The site on the lipopolysaccharide export protein LptC from Marinicella is built mostly of β-strands, with nonpolar side chains lying among acidic and polar ones. A partner must satisfy exposed backbone groups and cover oily surface without stranding a charge away from water. All the structures and binding effects described here come from computation, and none from measurement.

Target sequence: MIDSARIKQLLLFGLLAVLSYAVFEKYFNDDSIQQFEPFTKGYALSGVTIQSTDETGQIVTTINSPAVTHYADSEKTVIQMPIIKLHEAEGDWVFTSDIGEINPQQTEIYFPNQVVIDLQGVEQESDEINIVTEQLTVDVSKKTGTTPALLTMSQVDSVIKGLGAVVSFQQHEIHMLREMYAEFKD

Starting minibinder: MKLKKIKIKKLMKIIKKIKKKFGSGYKMYMEVEDDILYVKLKNDDEDITIRINLDDDDIEIEVED

Structure prediction before any mutation:
Amino acid sequence: MIDSARIKQLLLFGLLAVLSYAVFEKYFNDDSIQQFEPFTKGYALSGVTIQSTDETGQIVTTINSPAVTHYADSEKTVIQMPIIKLHEAEGDWVFTSDIGEINPQQTEIYFPNQVVIDLQGVEQESDEINIVTEQLTVDVSKKTGTTPALLTMSQVDSVIKGLGAVVSFQQHEIHMLREMYAEFKD
Amino acid sequence: MKLKKIKIKKLMKIIKKIKKKFGSGYKMYMEVEDDILYVKLKNDDEDITIRINLDDDDIEIEVED
Repeated sequence: MIDSARIKQLLLFGLLAVLSYAVFEKYFNDDSIQQFEPFTKGYALSGVTIQSTDETGQIVTTINSPAVTHYADSEKTVIQMPIIKLHEAEGDWVFTSDIGEINPQQTEIYFPNQVVIDLQGVEQESDEINIVTEQLTVDVSKKTGTTPALLTMSQVDSVIKGLGAVVSFQQHEIHMLREMYAEFKD
Repeated sequence: MKLKKIKIKKLMKIIKKIKKKFGSGYKMYMEVEDDILYVKLKNDDEDITIRINLDDDDIEIEVED
């Protein structure tokens, strides 16, 4: 025989179970937490110098930055205020910008904003080249840059402009996607 | 129409040679077609079209009529 005391105990434990579930659901199923969905940082470095070498141990790329952040979820690396040098036999290509982005495979550097590119260390100062563009993607191994945006290339007394270009920094070649125009500097 | 790759040094030599022949008073509008660089030289008074064969090692400026 189940007496009234047993029934009351069953109701009491049932009520406690319901209350515990309700309390649990309230604290663990609360949709009132307002959280944006940020990139999750993996690590951040300050005062960074990165050098890459070829198969002979010769330095072919130098990256300097005051701050580098690697994001674990996207696996992207963001480089603040980058100074990037591609070391070539005929001179160094120096890239400067406010931000650079390295893809997860570490094969490309993207400059979403303005990037200034200088060819330095050439034999004659009149052979120095300045390039200003934006939305530039650099393939690090091929040493090519591609942009859909306006590219302005300058030497001591001339300026060349084109909308969209591919530049080979290794071959010293340019491939304009559309018309280009030039004018002389004063 | 194929876009032509141009050595930057050659392109700059072409620009310098145009300056030597025509002076520095022009804006230049350039287009590449079939290994030919077409350059339109414009100022307030003149509109000159020249062409340069990019396959040649020498830079020879041909004025179009």

Residues numbered up to 65 belong to the binder, and all higher numbers to the target. Each mutant is compared with the parent sequence, the best design up to that point.

## Mutant 1: K5H + I6H + M12N

In the binder's opening loop, Lys5 rests on His175 and Ile6 hydrogen-bonds to Ile174, backbone to backbone. Met12, in the first helix, packs against Met153, Gln155 and Ile160. The mutant is predicted to perform far worse than the parent sequence. No reliable binding arrangement emerges. Short, polar asparagine may cover Met153 and Ile160 poorly, though the histidines could share the blame.

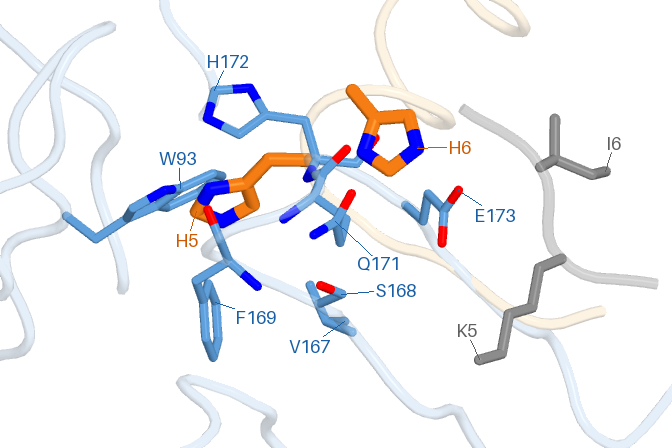
K5H + I6H laid onto the parent's pose near target Gln171, His172 and Glu173, with old side chains gray, new ones orange and target residues blue. These views use one predicted model apiece and draw its polar contacts as dashes; the description keeps to bonds found in a majority of the models.

## Mutant 2: G23W + Y29V + M30V

Loop residue Gly23 grazes Phe184. In the first strand, Tyr29 lies on Tyr181, while Met30 pairs with the Met180 backbone and packs along Met180, Tyr181 and Ala182. The expected effect on affinity is strongly detrimental, and the placement becomes uncertain. The valines may leave surface uncovered, or tryptophan may strain a loop that needs glycine's flexibility.

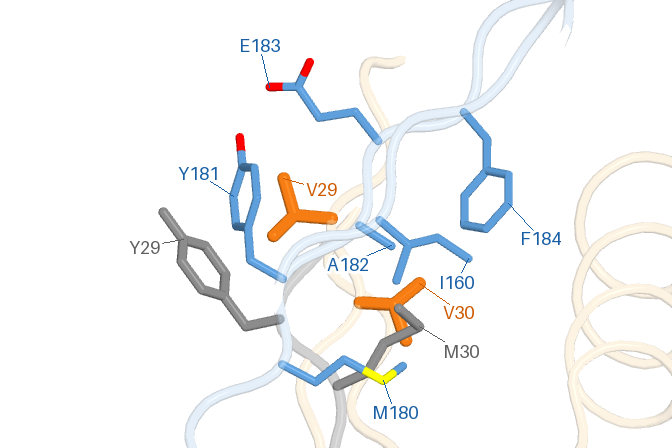
Y29V + M30V beside target Met180, Tyr181 and Ala182.

## Mutant 3: I6V + M28L

Ile6 binds Ile174 through its backbone. Strand residue Met28 does the same with Ala182 and also packs on Ala182 and Phe184. With these mutations, predicted affinity holds steady. Val6 and Leu28 keep those contacts, and Lys19 gains a salt bridge to Asp186. Similar nonpolar side chains apparently suffice here, but the parent sequence is retained.

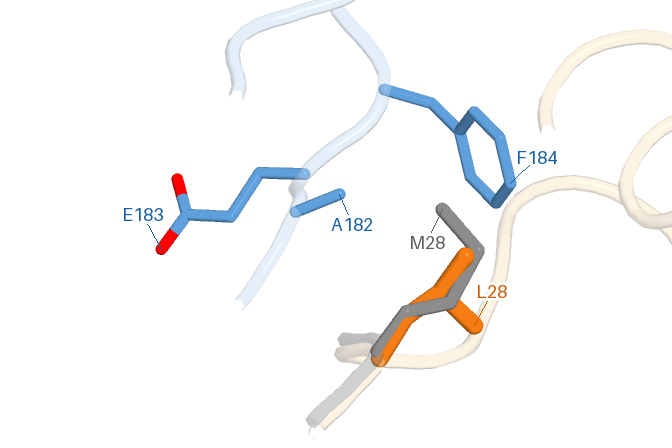
M28L beside target Ala182, Glu183 and Phe184.

## Mutant 4: L3A + I6V + K7S

In the opening loop, Leu3 touches His175 and Leu177, and Ile6 pairs with Ile174. Lys7 hydrogen-bonds to the Gln171 backbone and lies along Glu173, forming a salt bridge. Against the target, the mutant is predicted to do worse than its parent. Its position is unresolved. Since Val6 is tolerated in mutant 3, the loss of leucine's packing or lysine's charge is the likelier cause.

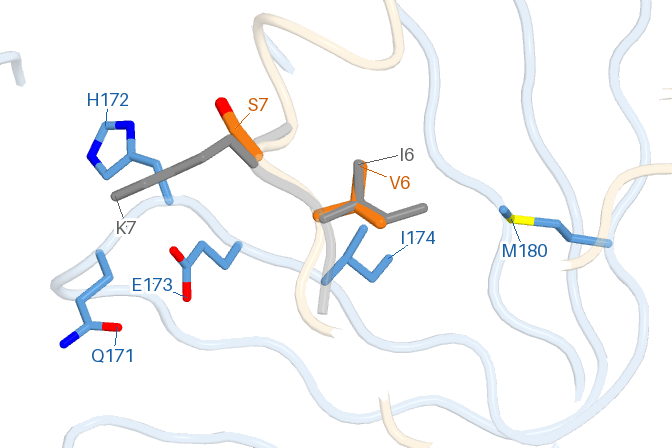
I6V + K7S near target Gln171, Glu173 and Ile174.

## Mutant 5: L11A + K27E

Leu11 reaches from the helix to Ile160 and Met180, whereas strand residue Lys27 only brushes Ala182 and Glu183. The computed effect on affinity is detrimental, with no dependable model of the complex. Alanine probably leaves a gap in the nonpolar packing, and the new glutamate may repel Glu183.

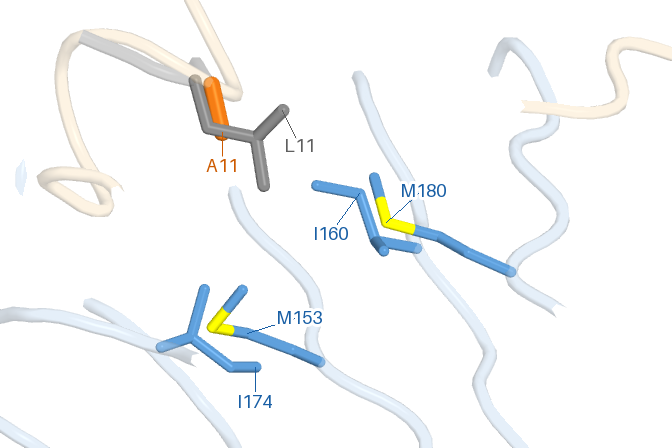
L11A facing target Met153, Ile160 and Met180.

## Mutant 6: I8A + E31F

Helix residue Ile8 nestles among Ile129, Met153, His172, Glu173 and Ile174, and hydrogen-bonds to the His172 backbone. Strand residue Glu31 sits near the like charge of Glu179. Modelled affinity falls sharply, and the binder finds no convincing position. Removing a repulsion should help in principle, so the emptied pocket around Ile8 is the stronger suspect, although phenylalanine may bring its own cost.

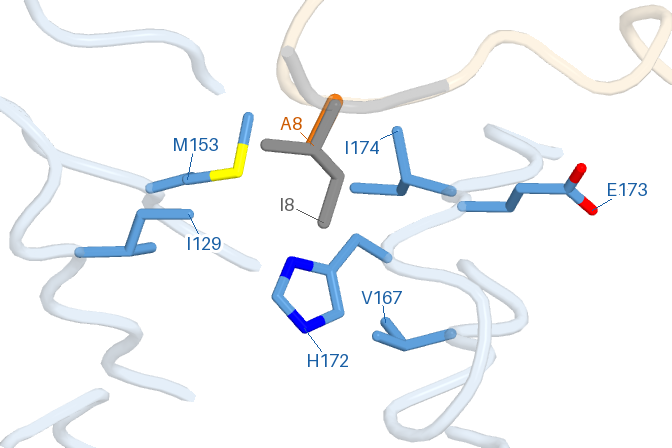
I8A amid target Ile129, Met153, His172 and Ile174.

## Mutant 7: M12Y + K19I

Met12 covers Met153, Gln155 and Ile160. Farther along the helix, Lys19 forms a salt bridge with Asp157 and leans on Phe184. The mutant is predicted to perform on par with the parent sequence, which stays.

Tyr12 keeps Gln155 and hydrogen-bonds to Asp157 but leaves Met153 and Ile160. Ile19 keeps only Phe184. Elsewhere, Lys9 pairs with Asp127, Lys16 reaches Phe184 and Tyr29 meets Glu179, while Ser24 and Met28 lose Phe184. The gains and losses seem to cancel.

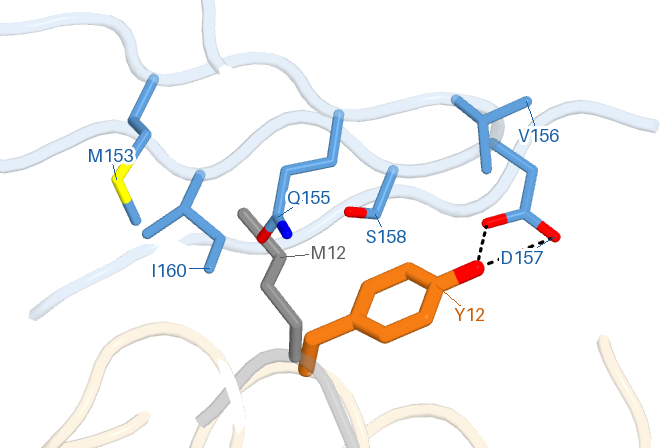
M12Y near target Met153, Gln155, Asp157 and Ile160.

## Mutant 8: K19E + Y26L

Lys19 engages Asp157 and Phe184, and loop residue Tyr26 has only a glancing contact with Phe184. The predicted effect on affinity is unfavorable, and no trustworthy complex results. Glutamate would turn the attraction to Asp157 into repulsion, plausibly a harsher change than the neutral isoleucine of mutant 7. The part played by Leu26 cannot be separated.

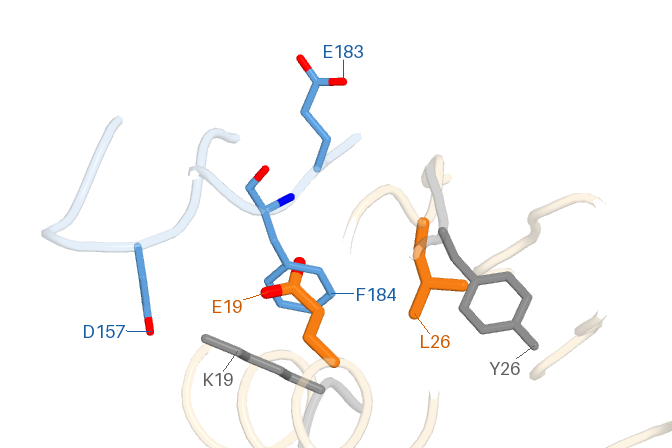
K19E + Y26L laid onto the parent's pose near target Asp157, Glu183 and Phe184.

## Mutant 9: K7F + V32A

Lys7 makes polar contacts with Gln171 and Glu173, while strand residue Val32 just reaches Met180. Once both are replaced, expected affinity falls and the binding geometry is left in doubt. Phenylalanine, like serine earlier, cannot supply the salt bridge, though shrinking Val32 could also loosen the binder's fold.

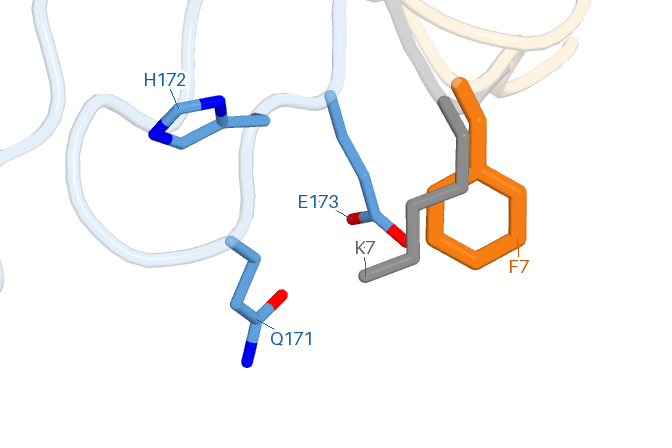
K7F beside target Gln171, His172 and Glu173.

## Mutant 10: K4Y + G23F

Both positions lie in loops at the margin of the interface, Lys4 skimming Ile174 and His175, and Gly23 skimming Phe184. The mutant is predicted to fare far worse than its parent, without a settled position. Such faint contacts do not explain the loss. As in mutant 2, a bulky ring replaces Gly23, hinting at a strained loop.

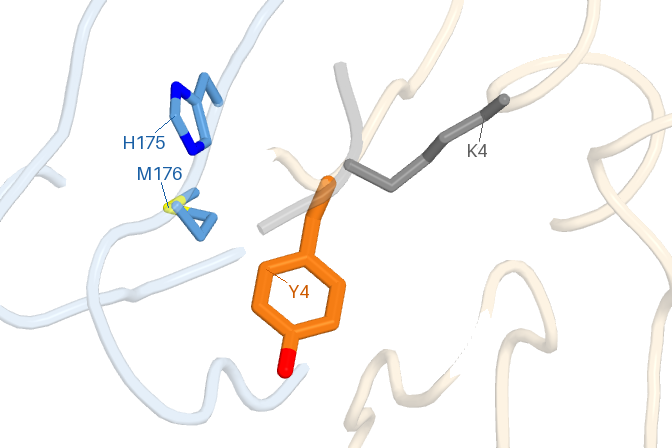
K4Y laid onto the parent's pose near target His175 and Met176.

## Mutant 11: K4Q + S24Y + M30V

Lys4 is peripheral, loop residue Ser24 touches Phe184, and Met30 runs along Met180, Tyr181 and Ala182. The modelled effect on affinity is detrimental, and the complex is poorly defined. Both mutants containing Val30 lose ground, suggesting that methionine's reach matters, but neither tests it alone.

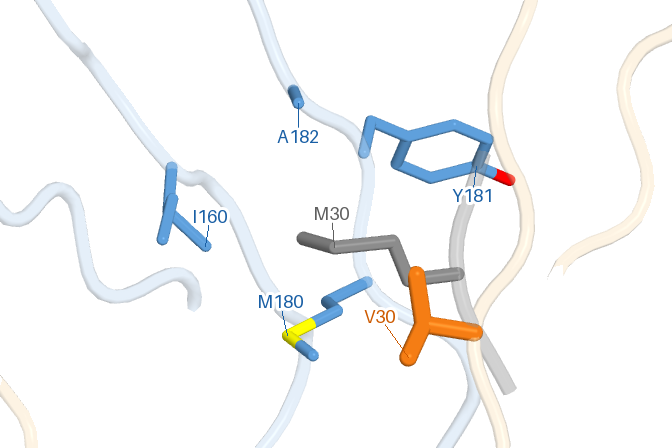
M30V near target Ile160, Met180, Tyr181 and Ala182.

## Mutant 12: I6V + I15L + K19R

Ile6 pairs with the Ile174 backbone. On the helix, Ile15 packs against Ile160 and Phe184, and Lys19 against Phe184 while bridging to Asp157. With these mutations, predicted affinity rises, and the mutant becomes the parent sequence.

Val6 preserves the backbone bond, and Leu15 keeps Ile160 but gives up Phe184. Arg19 stays on Phe184 and forms salt bridges with both Asp157 and Asp186. Its broad guanidinium group may suit this acidic corner, while leucine favors a helix more than isoleucine does. The credit cannot be divided.

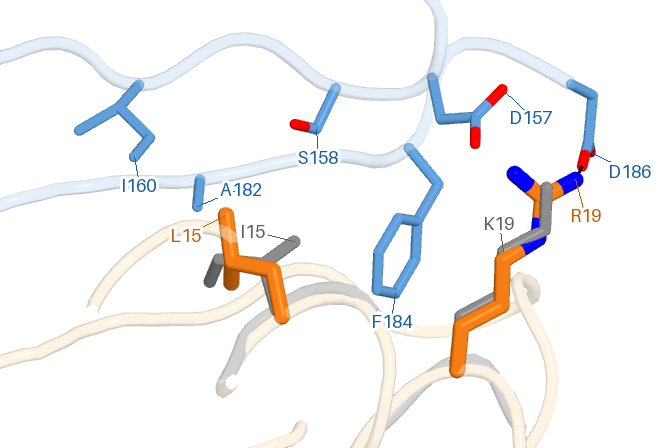
I15L + K19R near target Asp157, Ile160, Phe184 and Asp186.

## Mutant 13: V6I + R19M + M28D

Val6 binds the Ile174 backbone, and Arg19 engages Asp157, Asp186 and Phe184. Met28 pairs with Ala182 and lies across Ala182, Glu183 and Phe184. The mutant is predicted to perform far worse than the new parent, and cannot be placed reliably. Position 6 merely reverts. More probably, the damage comes from losing arginine's salt bridges or setting aspartate on nonpolar surface beside Glu183.

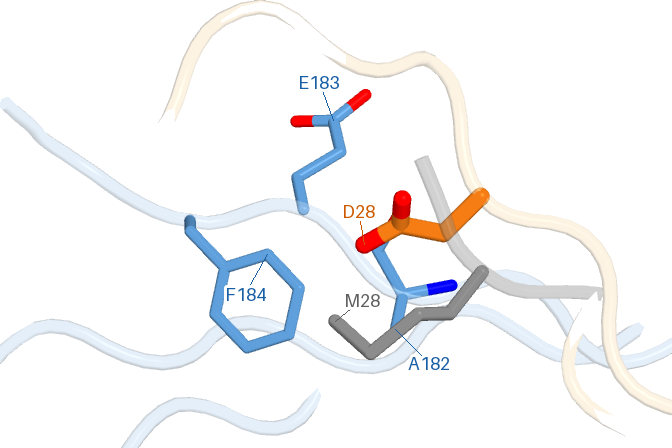
M28D beside target Ala182, Glu183 and Phe184.

## Mutant 14: L11V + M28L

In this parent, Leu11 packs on Ile160, and Met28 spans Ala182 to Phe184. The expected effect on affinity is severely detrimental, with no credible binding geometry. Leu28 is tolerated in mutant 3, albeit in another background, so suspicion falls on Val11. Valine is shorter than leucine and less suited to a helix, and alanine here also accompanies a loss.

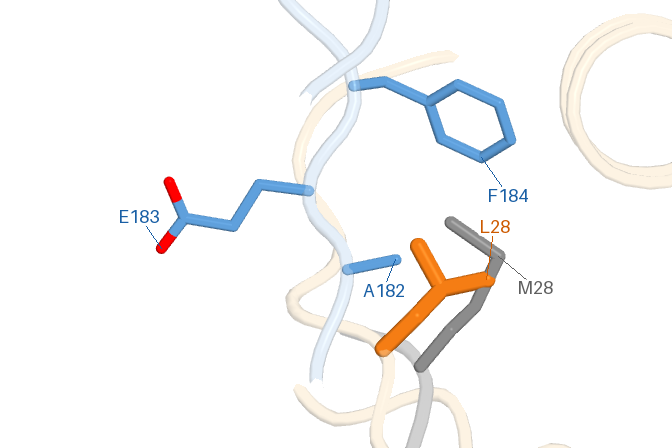
M28L next to target Ala182, Glu183 and Phe184.

## Mutant 15: M12F + L15F + R19G

Along the helix, Met12 now touches Met153 and Gln155, Leu15 touches Ile160, and Arg19 meets Asp157, Asp186 and Phe184. Computed affinity falls steeply, and the binder's placement is unclear. Glycine removes the salt bridges and tends to destabilize helices, while the paired rings may crowd each other. No single mutation can be judged from this combination.

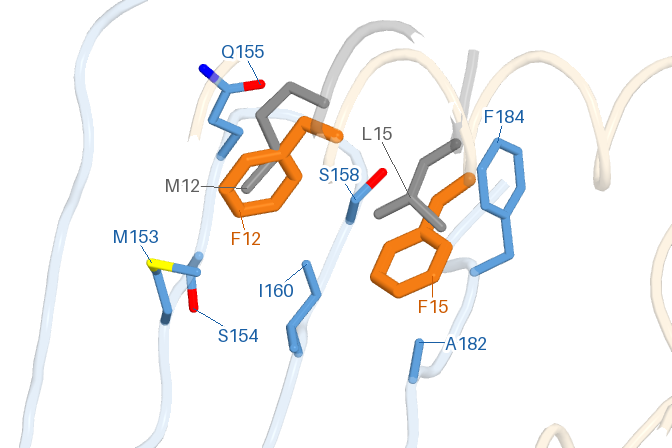
M12F + L15F near target Met153, Gln155, Ile160 and Phe184.

## Mutant 16: K7Q + I8N

Lys7 bonds to the Gln171 backbone and rests on Glu173. Ile8 pairs with His172 and fills the pocket bounded by Ile129, Met153 and Ile174. The mutant is predicted to do far worse than the parent sequence, and no firm model emerges. Asparagine would bury a polar amide among oily side chains, and glutamine removes a positive charge near Glu173. Either could contribute.

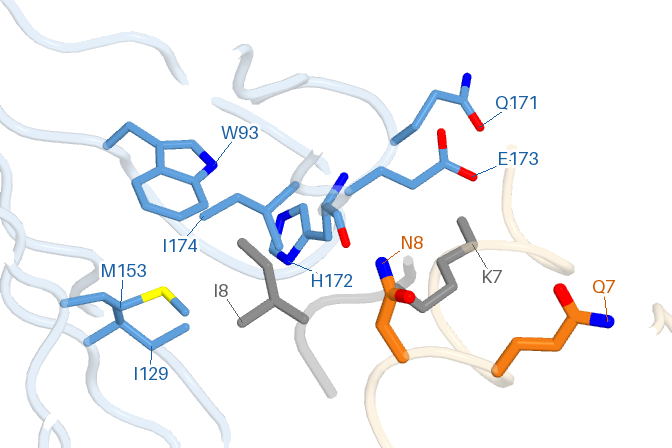
K7Q + I8N laid onto the parent's pose near target Ile129, Met153, Glu173 and Ile174.

## Mutant 17: K4D + M12F

Lys4 lightly brushes Ile174 and His175, and Met12 packs on Met153 and Gln155. The predicted effect on affinity is strongly beneficial, and the mutations are kept.

Asp4 remains marginal, and Lys5 leaves His175. Phe12 spreads over Met153, Ser154, Gln155, Ser158 and Ile160. That wider coverage is the likeliest source of the gain, although the charge reversal at position 4 may contribute. The loss in mutant 15 therefore probably reflects Phe15 or Gly19. In mutant 7, tyrosine's hydroxyl may draw its ring toward Asp157 instead.

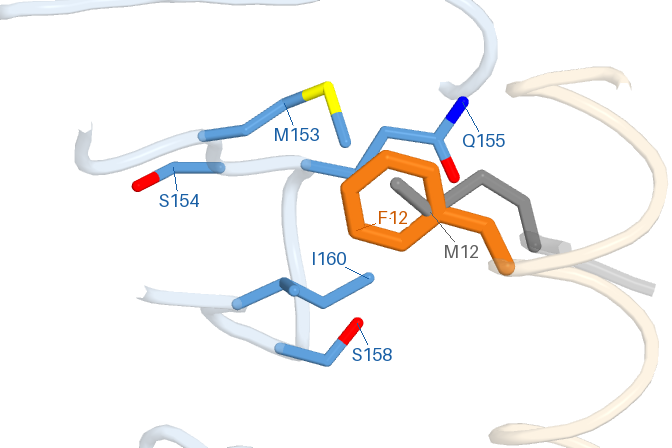
M12F against target Met153, Ser154, Gln155, Ser158 and Ile160.

## What the site asks of a binder

The best design carries K4D + I6V + M12F + I15L + K19R. It is predicted to bind far better than the starting design, with a confidently modelled interface.

Final sequence: MKLDKVKIKKLFKILKKIRKKFGSGYKMYMEVEDDILYVKLKNDDEDITIRINLDDDDIEIEVED

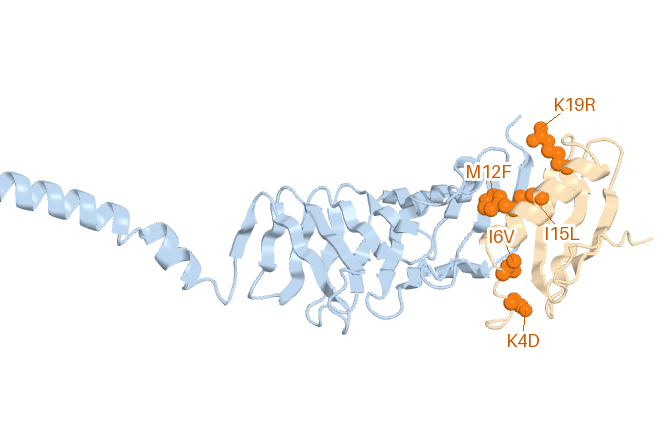
The whole final complex, with the target pale blue, the binder pale orange and side chains that differ from the start as orange spheres.

The predictions favor a binder anchored by backbone hydrogen bonds, from positions 6 and 8 to Ile174 and His172, and from positions 28 and 30 to Ala182 and Met180. Between these anchors, they favor a nonpolar helix face: isoleucine at 8 for the pocket by Ile129, leucines at 11 and 15 over Ile160, and phenylalanine at 12 across Met153 and Gln155. The strand appears best served by long nonpolar side chains at 28 and 30, with Tyr29 against Tyr181.

Positive charges suit the edges. In the final model, Lys7 pairs with Glu173, and Arg19 rests on Phe184 and pairs with Asp186, though no longer with Asp157.

The predictions disfavor smaller side chains at 8, 11 and 30, small polar ones at 8 and 12, acids at 19 and 28, loss of Lys7, and bulky rings in place of Gly23. Because every mutant combines mutations, each of these preferences remains an inference.